Designing an antibody against a wheat dsRNA-binding fold

A histidine stands on the final helix of this target, with hydrophobic residues just before it and a glutamate-rich end just after. The target is a Dicer dsRNA-binding fold domain-containing protein from durum wheat, and the binder is an antibody Fv. Every structure and every effect on binding described here is calculated, and none is measured.

Target sequence: MTEVTNSSCFGDGDQSITNRKKLREALLRQCKELDLICHGAHWILPRYTVLPSVSDGMYHASVRLRCLDFDMSLTGGLRPTPYEAKCSAAANMILELHKKAEEQEE

Starting design: VH: EVQLVQSGPEVKKPGASIKVSCRASGYTFTNYRMTWVRQAPGQGLEWMGWILMGFGKTNSAQKFQGRVTMTTDTSTSTAYMEVRSLRSDDTAVYYCARPPGRIYPLDLFDYWGQGTLVTVSS VL: DIVMTQSPLSLPVTLGQPASISCRSSRGLRNKKGKTRLNWFQQRPGQSPRRLIHNVSNRDSGVPDRFSGSGSRTDFTLKISRVEAEDVGVYYCMQRRRGRWTFGQGTKVEIK

A model of the two together, with the target as the first chain:
């Protein structure tokens, strides 16, 4: 149960469902965002490998990103669909790209 | 169109806390930093810190460490900045700002909220 | 943290005349990749700040070409070649080395 802030008890379940949908939509945008990064940088598009989890009908994915400066693979979290697993991996890759950009500011 | 809309002005007593909100729209909120800057009346700009939206990574000015908490709510595209144990010298306009992106494709524009006046008086 | 020192703090100017604002950092601002992350901001009366110049000399989109930035290492300058009435406001230099921002004190530009 998501914690209720200053609102009444009525409608809290509806708000929790809406927040989960928005979080899922935000995750799904990460795949598109990584493609846009690669297009903007003129890199080869990301390559994904998706594997089912052994125990619970979930999936995880890895993503490989290759460019002149690096060649990296990262794994995302467990997600209920293959596409969400890909986008979880994409999110992790985008975070790593932010870390690399920060290192360049050193 | 990129917009940063902040919560309205507030009056607080010393010792209280304030949580300023900054709602973002018009871009992919989760892949940018949100920066907080304040300006005391008649004074210059003072950097407070930033949060990497969607990932929760933060960095803050030493002056504010221990007193300032920056958070996000990805579901509402909103950043929050909280100052605890308010003092009268925390009276200021508090701005959120989204600096340019650091990874491609780069959005090179710098965007600022309208500011939130917080007045701390007894 | 790196201290940014501006001069002058108050700059009355005649319309159409040039203005020059200096900014000095307590440490060199060039990073290991040879980039210098020194920015200039304008704050018009009653408005939020606006970035004018990034990385010493690069004008942001929509910034008039009468604004120019220069300098290196610890000494930087913002110039307005011909001051217009809309240029009234406070100007700040800012460095962002290692992701940490430090502003100068500001220079108030007024029409005399």
């Amino acid at each position: 149960m998501t914690e209720v802030t200053n609102s009444s008890c009525f409608g809290d379940g509806d708000q929790s469902i809406t927040n989960r949908k928005k979080l899922r939509e935000a995750l799904l945008r990460q795949c598109k965002e990584l493609d846009l990064i690669c297009h903007g940088a003129h890199w080869i598009l990301p390559r994904y490998t998706v594997l089912p989890s052994v125990s619970d009908g979930m999936y995880h994915a890895s993503v490989r990103l290759r460019c002149l400066d690096f060649d990296m693979s990262l794994t995302g979290g467990l997600r209920p669909t293959p596409y969400e697993a890909k986008c979880s991996a994409a999110a992790n890759m985008i975070l790593e790209l932010h870390k690399k950009a920060e290192e360049q500011e050193e | 169109e990129v917009q940063l809309v902040q919560s309205g002005p507030e009056v607080k007593k010393p010792g209280a806390s304030i949580k300023v909100s900054c709602r973002a729209s018009g871009y992919t909120f989760t892949n940018y930093r949100m920066t907080w800057v304040r300006q005391a009346p008649g004074q210059g700009l003072e950097w407070m810190g930033w949060i990497l939206m969607g990932f929760g990574k933060t960095n803050s000015a030493q002056k504010f460490q221990g007193r300032v908490t920056m958070t996000t709510d990805t579901s509402t595209s909103t950043a929050y900045m909280e100052v605890r144990s308010l003092r009268s010298d925390d009276t200021a306009v508090y701005y959120c700002a989204r600096p340019p992106g650091r990874i491609y494709p780069l959005d090179l524009f710098d965007y600022w909220g309208q500011g939130t006046l917080v007045t701390v008086s007894s | 943290d790196i201290v940014m020192t501006q001069s002058p703090l108050s700059l009355p100017v005649t319309l159409g005349q040039p203005a020059s604002i200096s900014c000095r950092s307590s440490r060199g601002l060039r990073n290991k990749k040879g980039k210098t992350r020194l920015n200039w901001f304008q704050q018009r009366p009653g408005q939020s700040p606006r970035r004018l110049i990034h990385n010493v000399s690069n004008r942001d989109s929509g910034v008039p070409d009468r604004f120019s930035g220069s300098g290196s290492r610890t000494d930087f300058t913002l110039k307005i070649s011909r001051v217009e009435a809309e240029d009234v406001g406070v100007y700040y230099c800012m460095q962002r080395r290692r992701g940490r921002w430090t502003f100068g004190q500001g220079t108030k530009v007024e029409i005399k």

Binder residues carry H: for the heavy chain or L: for the light chain, and target residues have no prefix. Numbering runs sequentially along each chain.

That histidine is His98. At the outset, H:Leu52 and H:Ile103 pack against it, while arginines from both chains pair with Glu102 and Glu105. Each variant is made from, and compared with, the incumbent, the best design so far.

What does L:R98H, in CDR-L3, do? It is predicted to be tolerated, with binding about unchanged. The arginine packs against Glu106; histidine keeps that packing and adds a hydrogen bond, while L:Asn31 gains one to Glu105. These bonds bring no clear benefit, and the starting design stays.

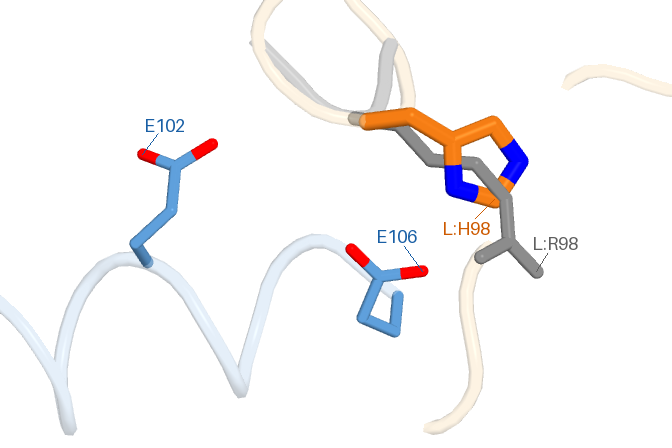
L:R98H near Glu102 and Glu106, with the old side chain gray, the new one orange and target residues blue. Throughout, dashed lines are the polar contacts of just the one model drawn; the description keeps to bonds found in a majority of the models.

How about H:P105D/L:R98G? This pair is predicted to weaken binding. H:Pro105 has no stable contact to lose, but glycine removes the side chain lying against Glu106. The variant cannot be placed reliably, so added loop flexibility and extra negative charge near an acidic target remain only possible causes.

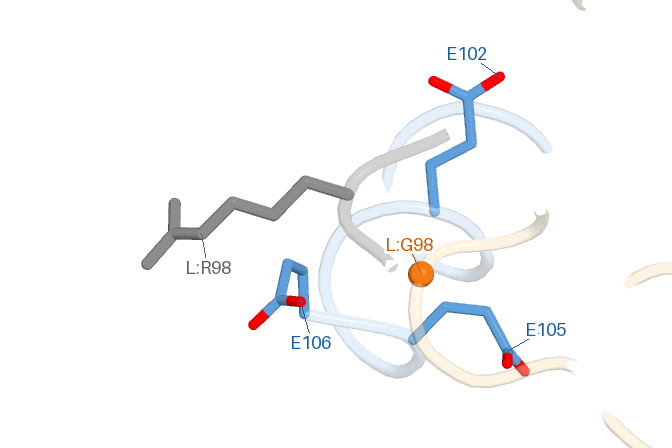
L:R98G with Glu102, Glu105 and Glu106.

What follows from H:F55L/H:R102I? Binding is predicted to weaken. H:Phe55 in CDR-H2 rests on Ala91 and Leu95, and H:Arg102 in CDR-H3 forms salt bridges with Glu102 and Glu105. Leucine offers less surface and isoleucine no charge, but the modelled complex is too uncertain to separate their effects.

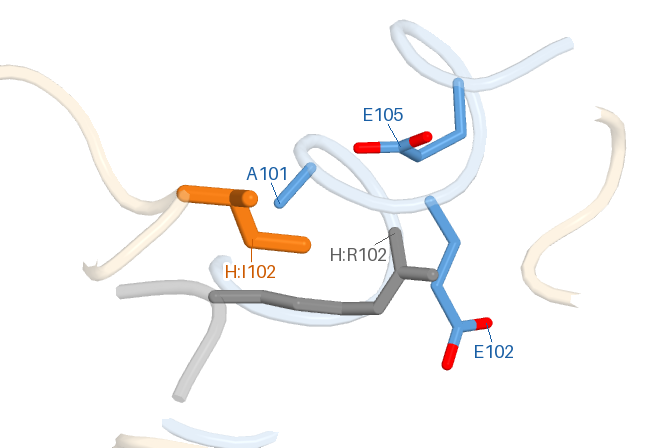
H:R102I with Ala101, Glu102 and Glu105.

How does H:F55S/H:Y104Q/L:R37K fare? It is predicted to impair binding. The mutations remove the ring on Ala91 and Leu95, remove the ring on Ile37, Gly40 and Ala41, and shorten a partner of Glu105. No dependable pose emerges, though polar side chains plausibly cover these nonpolar patches poorly.

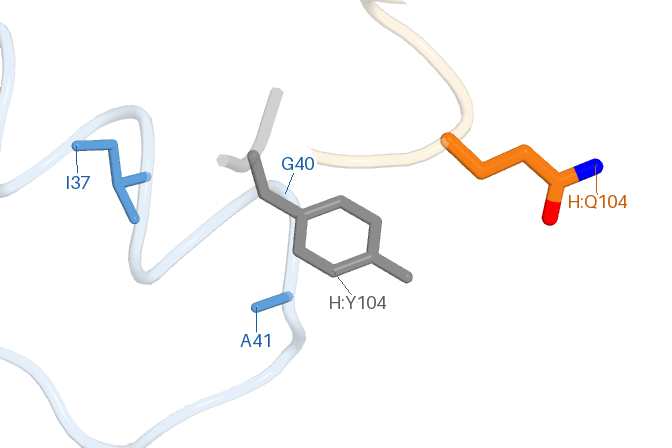
H:Y104Q laid onto the incumbent's pose, with Ile37, Gly40 and Ala41.

And H:R33K/H:R102S/H:F109K? Together they are predicted to strengthen binding, and this variant becomes the incumbent. H:Lys33 preserves the salt bridge to Glu102. H:Ser102 gives up the arginine's bridges and only grazes His98, Ala101 and Glu102, while H:109 makes no lasting contact before or after. The pose shifts: L:Arg96 loses Glu105, L:Asn31 hydrogen-bonds to it, and L:Lys32 gains packing and a backbone bond with Gln104. Fewer salt bridges can evidently accompany a better predicted fit.

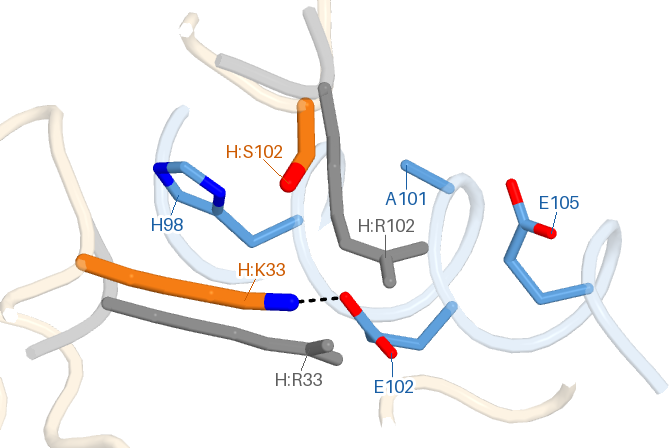
H:R102S and H:R33K with His98, Ala101, Glu102 and Glu105.

What happens with H:L52H alone? It is predicted to be severely damaging. The leucine in CDR-H2 packs on His98, and with histidine there the binder finds no convincing placement. The likely lesson is that this contact needs a nonpolar shape that a flat, polar ring cannot supply.

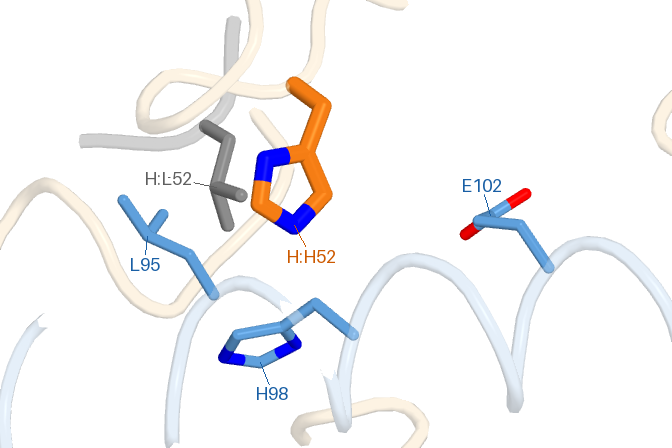
H:L52H with Leu95, His98 and Glu102.

Where does H:F55K/H:G101M lead? It is predicted to impair binding. The phenylalanine's packing on Ala91, Ile94 and Leu95 disappears, and lysine finds no steady partner. In a different pose, methionine reaches His98 and Ala101, where glycine held nothing, but this apparently fails to compensate.

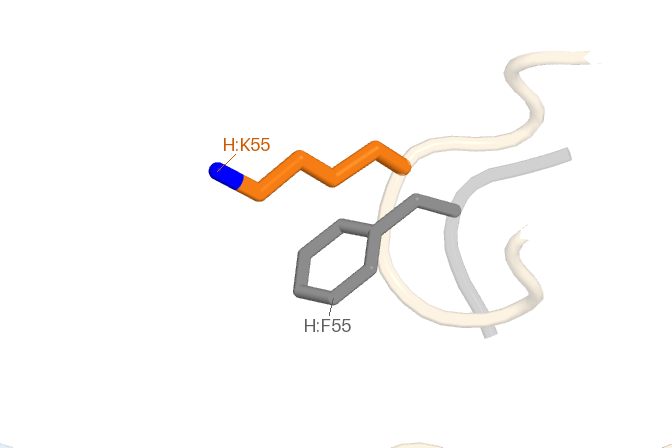
H:F55K, with the old binder laid onto the new pose and no target residue close enough to draw.

What of H:T30L/H:I103T/H:L106Y? Binding is predicted to weaken sharply. Leucine cannot make the hydrogen bond from H:Thr30 to Gln30, threonine offers less nonpolar surface to Ile37, Leu97 and His98, and tyrosine adds bulk where H:Leu106 just brushes Leu36. Without a trustworthy structure, any of these could be responsible.

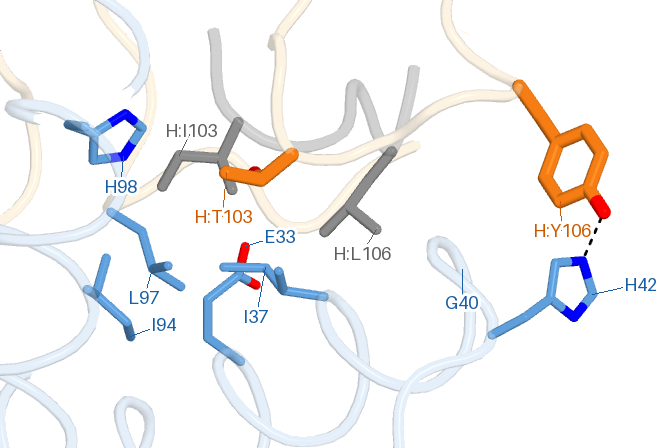
H:I103T and H:L106Y with Ile37, Gly40, Leu97 and His98.

What if H:S102R restores the original arginine? The reversal is predicted to weaken binding. Serine scarcely meets the target, yet arginine leaves the pose uncertain despite the glutamates nearby. This isolates part of the earlier triple mutation and suggests that a small side chain suits the shifted arrangement.

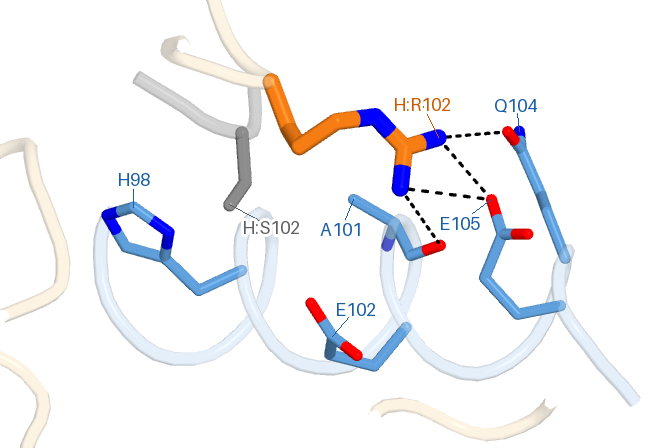
H:S102R with His98, Ala101, Glu102 and Glu105.

How does the target receive H:W50I/H:L52V/H:Y104L? The set is predicted to impair binding greatly. Each side chain shrinks: the tryptophan grazing Glu102, the leucine on His98 and the tyrosine on Gly40 and Ala41. No reliable complex results, which suggests that hydrophobicity without the same reach is insufficient.

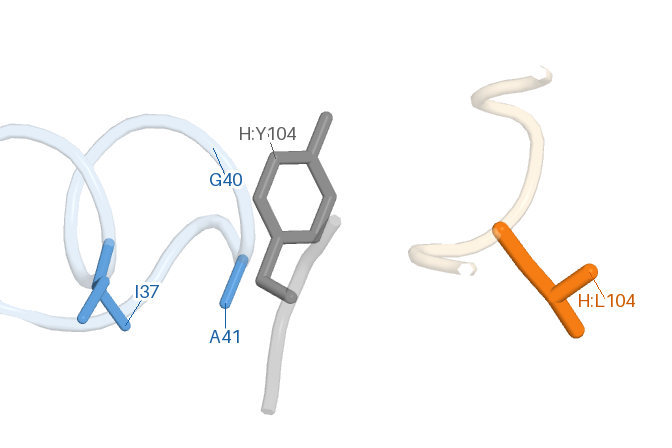
H:Y104L laid onto the incumbent's pose, with Ile37, Gly40 and Ala41.

What does L:R98T do? It is predicted to be highly damaging. In this incumbent, L:Arg98 bonds backbone to backbone with Glu105, which threonine could also do in principle, so the contacts do not explain why the pose becomes doubtful. Since histidine was tolerated in the starting design, branching near the backbone may be the trouble.

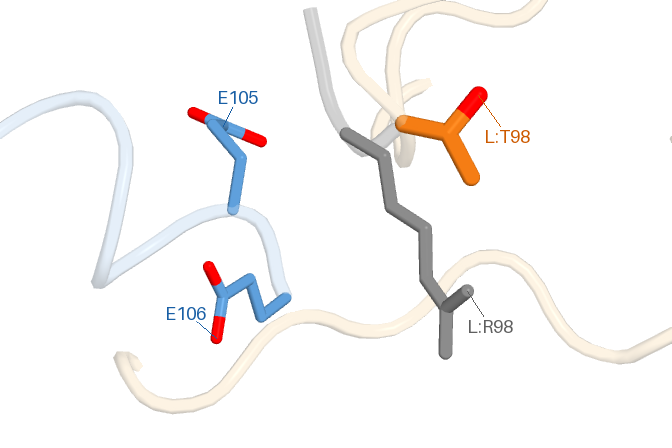
L:R98T laid onto the incumbent's pose, with Glu105 and Glu106.

What about the conservative set H:I103M/H:L106I/L:R97K? It is predicted to weaken binding drastically, and no clear pose survives. Methionine reshapes the contact with Ile37, Leu97 and His98, isoleucine replaces a marginal contact with Leu36, and lysine replaces an arginine bonded to the backbone of Glu105 and Glu106. Similar chemistry need not mean similar geometry.

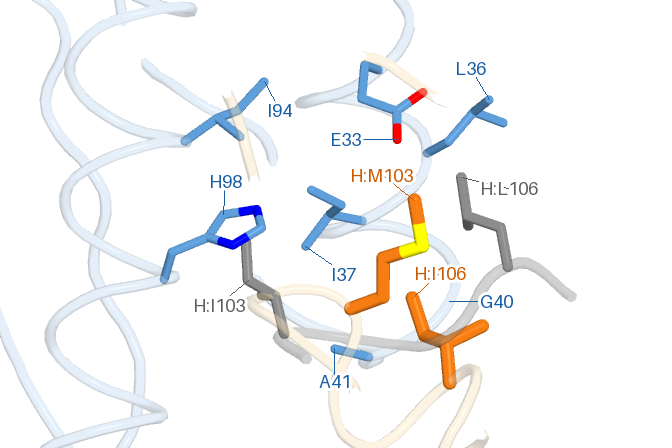
H:I103M and H:L106I with Leu36, Ile37, Gly40 and His98.

How does H:I103L/H:Y104I/L:R37D compare? It is predicted to impair binding. Leucine retains the packing on Ile37, Leu97 and His98, while H:Ile104 keeps Ala41 but loses Gly40. Aspartate forfeits the salt bridge and packing of L:Arg37 with Glu105, and neighbouring CDR-L1 contacts with Gln104 and Glu105 vanish too. H:Lys57 gains a bridge to Glu102. Charge reversal is a plausible culprit, though it is not isolated.

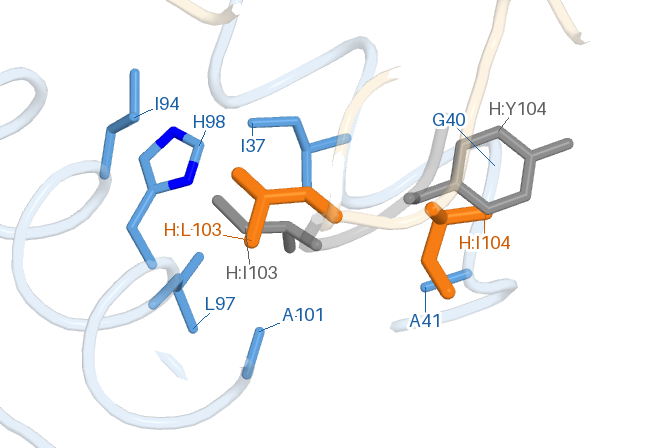
H:I103L and H:Y104I with Ile37, Ala41, Leu97 and His98.

What comes of L:K32D/L:R37P, both in CDR-L1? The pair is predicted to be damaging. L:Lys32 lies against Gln104 and Glu106, and L:Arg37 pairs with Glu105. The variant's placement is unresolved, but losing positive charge and adding negative charge probably suits this acidic tail badly.

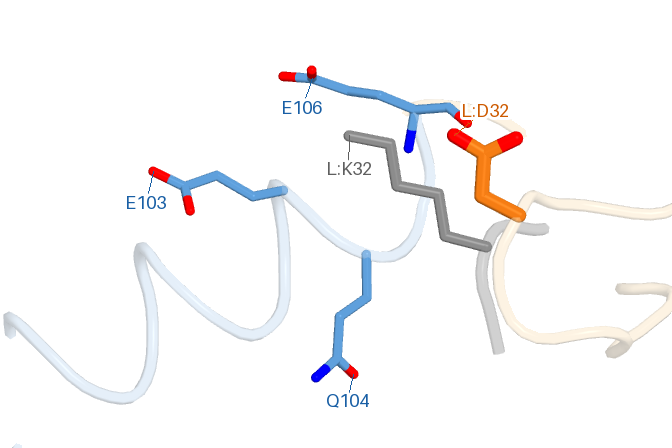
L:K32D laid onto the incumbent's pose, with Glu103, Gln104 and Glu106.

What is the effect of H:I103Y? Binding is predicted to weaken markedly. Isoleucine fits among Ile37, Leu97 and His98, whereas the tyrosine variant has no credible pose. A long, rigid ring is probably too much for that space.

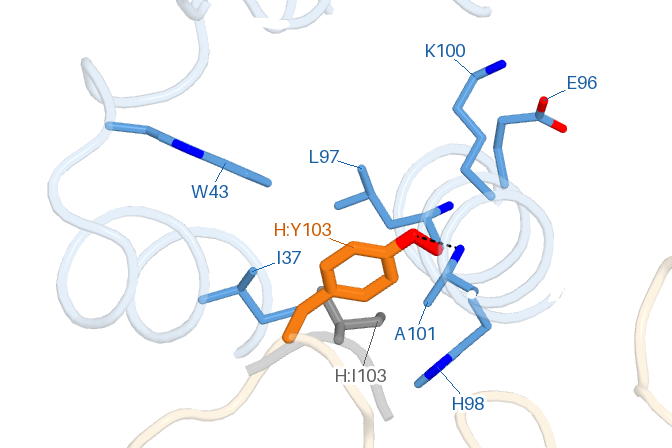
H:I103Y with Ile37, Leu97 and His98.

And H:L106N, in the same loop? It is predicted to improve binding and gives a new incumbent. Leucine only skims Leu36, and asparagine only skims Gly40, but the pose moves. H:Asn31 gains hydrogen bonds to Gln30 and His98, and H:Tyr104 gains one to Glu33 while leaving Gly40. H:Phe55 leaves Ala91 and Ile94. The benefit therefore seems largely indirect.

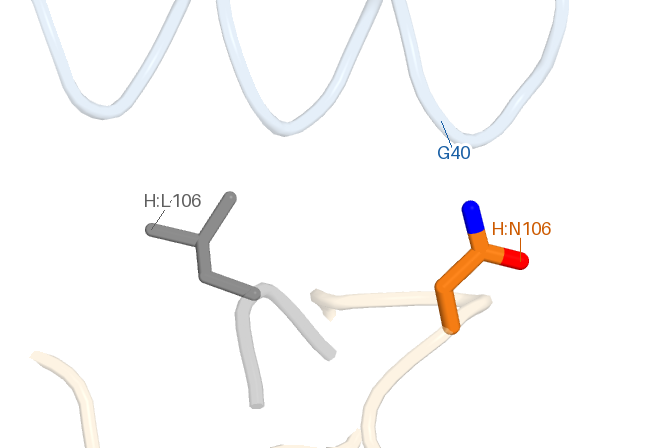
H:L106N beside Gly40, with the old binder laid onto the new pose.

What does H:I103P/L:R98Q do? It is predicted to be very damaging. Proline constrains CDR-H3 where isoleucine meets Ile37, Leu97 and His98, and glutamine replaces the arginine whose backbone holds Glu105. The pose is indeterminate, and both positions have proved sensitive alone, so neither can be singled out.

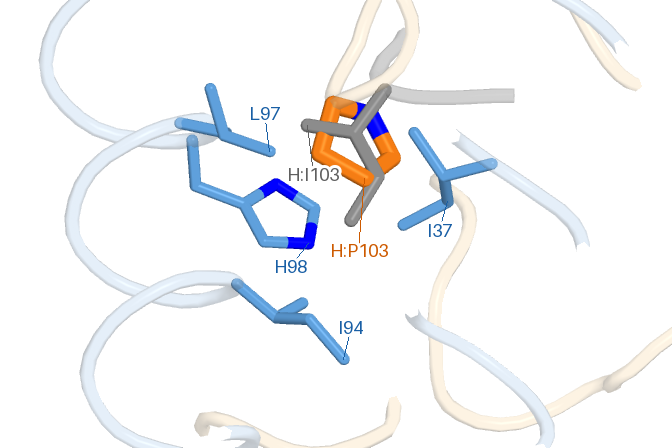
H:I103P with Ile37, Ile94, Leu97 and His98.

How does H:G56Y/H:L108D turn out? It is predicted to be advantageous and becomes the incumbent. Tyrosine lightly touches Val4, where glycine had no contact, and H:108 has no steady partner as either residue. H:Phe55 gains packing on Glu102, while the bonds from H:Thr30 to Gln30, H:Asn31 to His98 and L:Arg97 to Glu105 are lost. These contacts do not readily explain the gain.

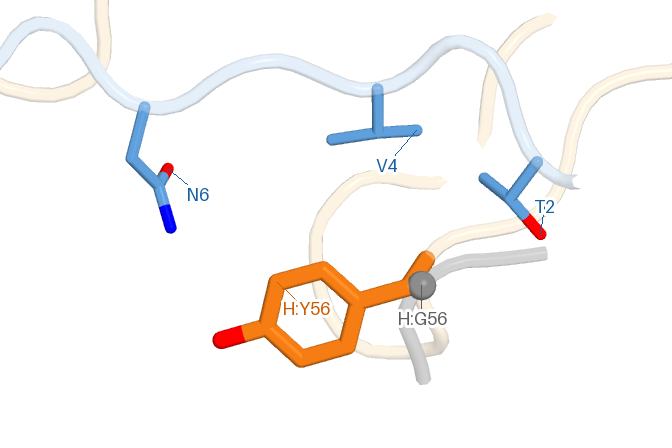
H:G56Y with Thr2, Val4 and Asn6.

This variant is the best overall, carrying H:R33K/H:G56Y/H:R102S/H:L106N/H:L108D/H:F109K with an unchanged light chain. It is predicted to bind far better than the start, although its modelled interface is only moderately certain.

Final design: VH: EVQLVQSGPEVKKPGASIKVSCRASGYTFTNYKMTWVRQAPGQGLEWMGWILMGFYKTNSAQKFQGRVTMTTDTSTSTAYMEVRSLRSDDTAVYYCARPPGSIYPNDDKDYWGQGTLVTVSS VL: DIVMTQSPLSLPVTLGQPASISCRSSRGLRNKKGKTRLNWFQQRPGQSPRRLIHNVSNRDSGVPDRFSGSGSRTDFTLKISRVEAEDVGVYYCMQRRRGRWTFGQGTKVEIK

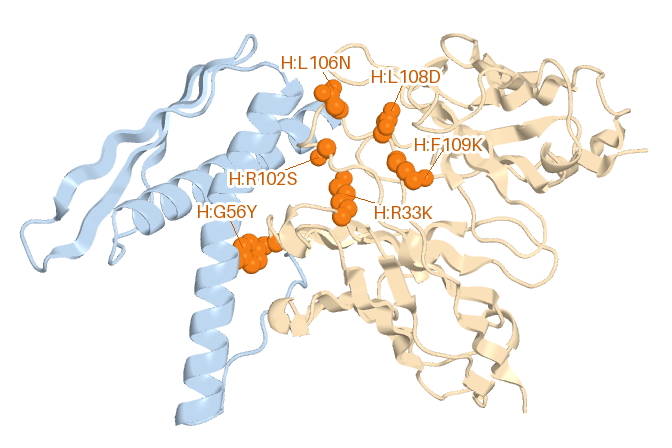
The whole final complex, with the target pale blue, the binder pale orange and the changed side chains as orange spheres.

So what does this target want? The predictions favor an aliphatic core around His98, with leucine at H:52 and isoleucine at H:103, which also covers Ile37 and Leu97. Aromatic rings flank it: H:Phe55 ends up on His98, Lys99 and Glu102, and H:Tyr104 packs on Ile37 and hydrogen-bonds to Glu33. Both are replaced only in combinations, so their individual importance is less certain.

For the acidic end, the predictions favor well-placed positive charge, with H:Lys33 at Glu102 and L:Arg37 at Glu105, while L:Lys32 and L:Arg98 hold the tail's backbone. They also favor modest polar side chains in CDR-H3: serine at H:102, and asparagine at H:106, which in the final model bonds to the backbone of Gly40. They argue against histidine at H:52, tyrosine at H:103, threonine at L:98, restoring arginine at H:102 and, more tentatively, acidic residues in CDR-L1.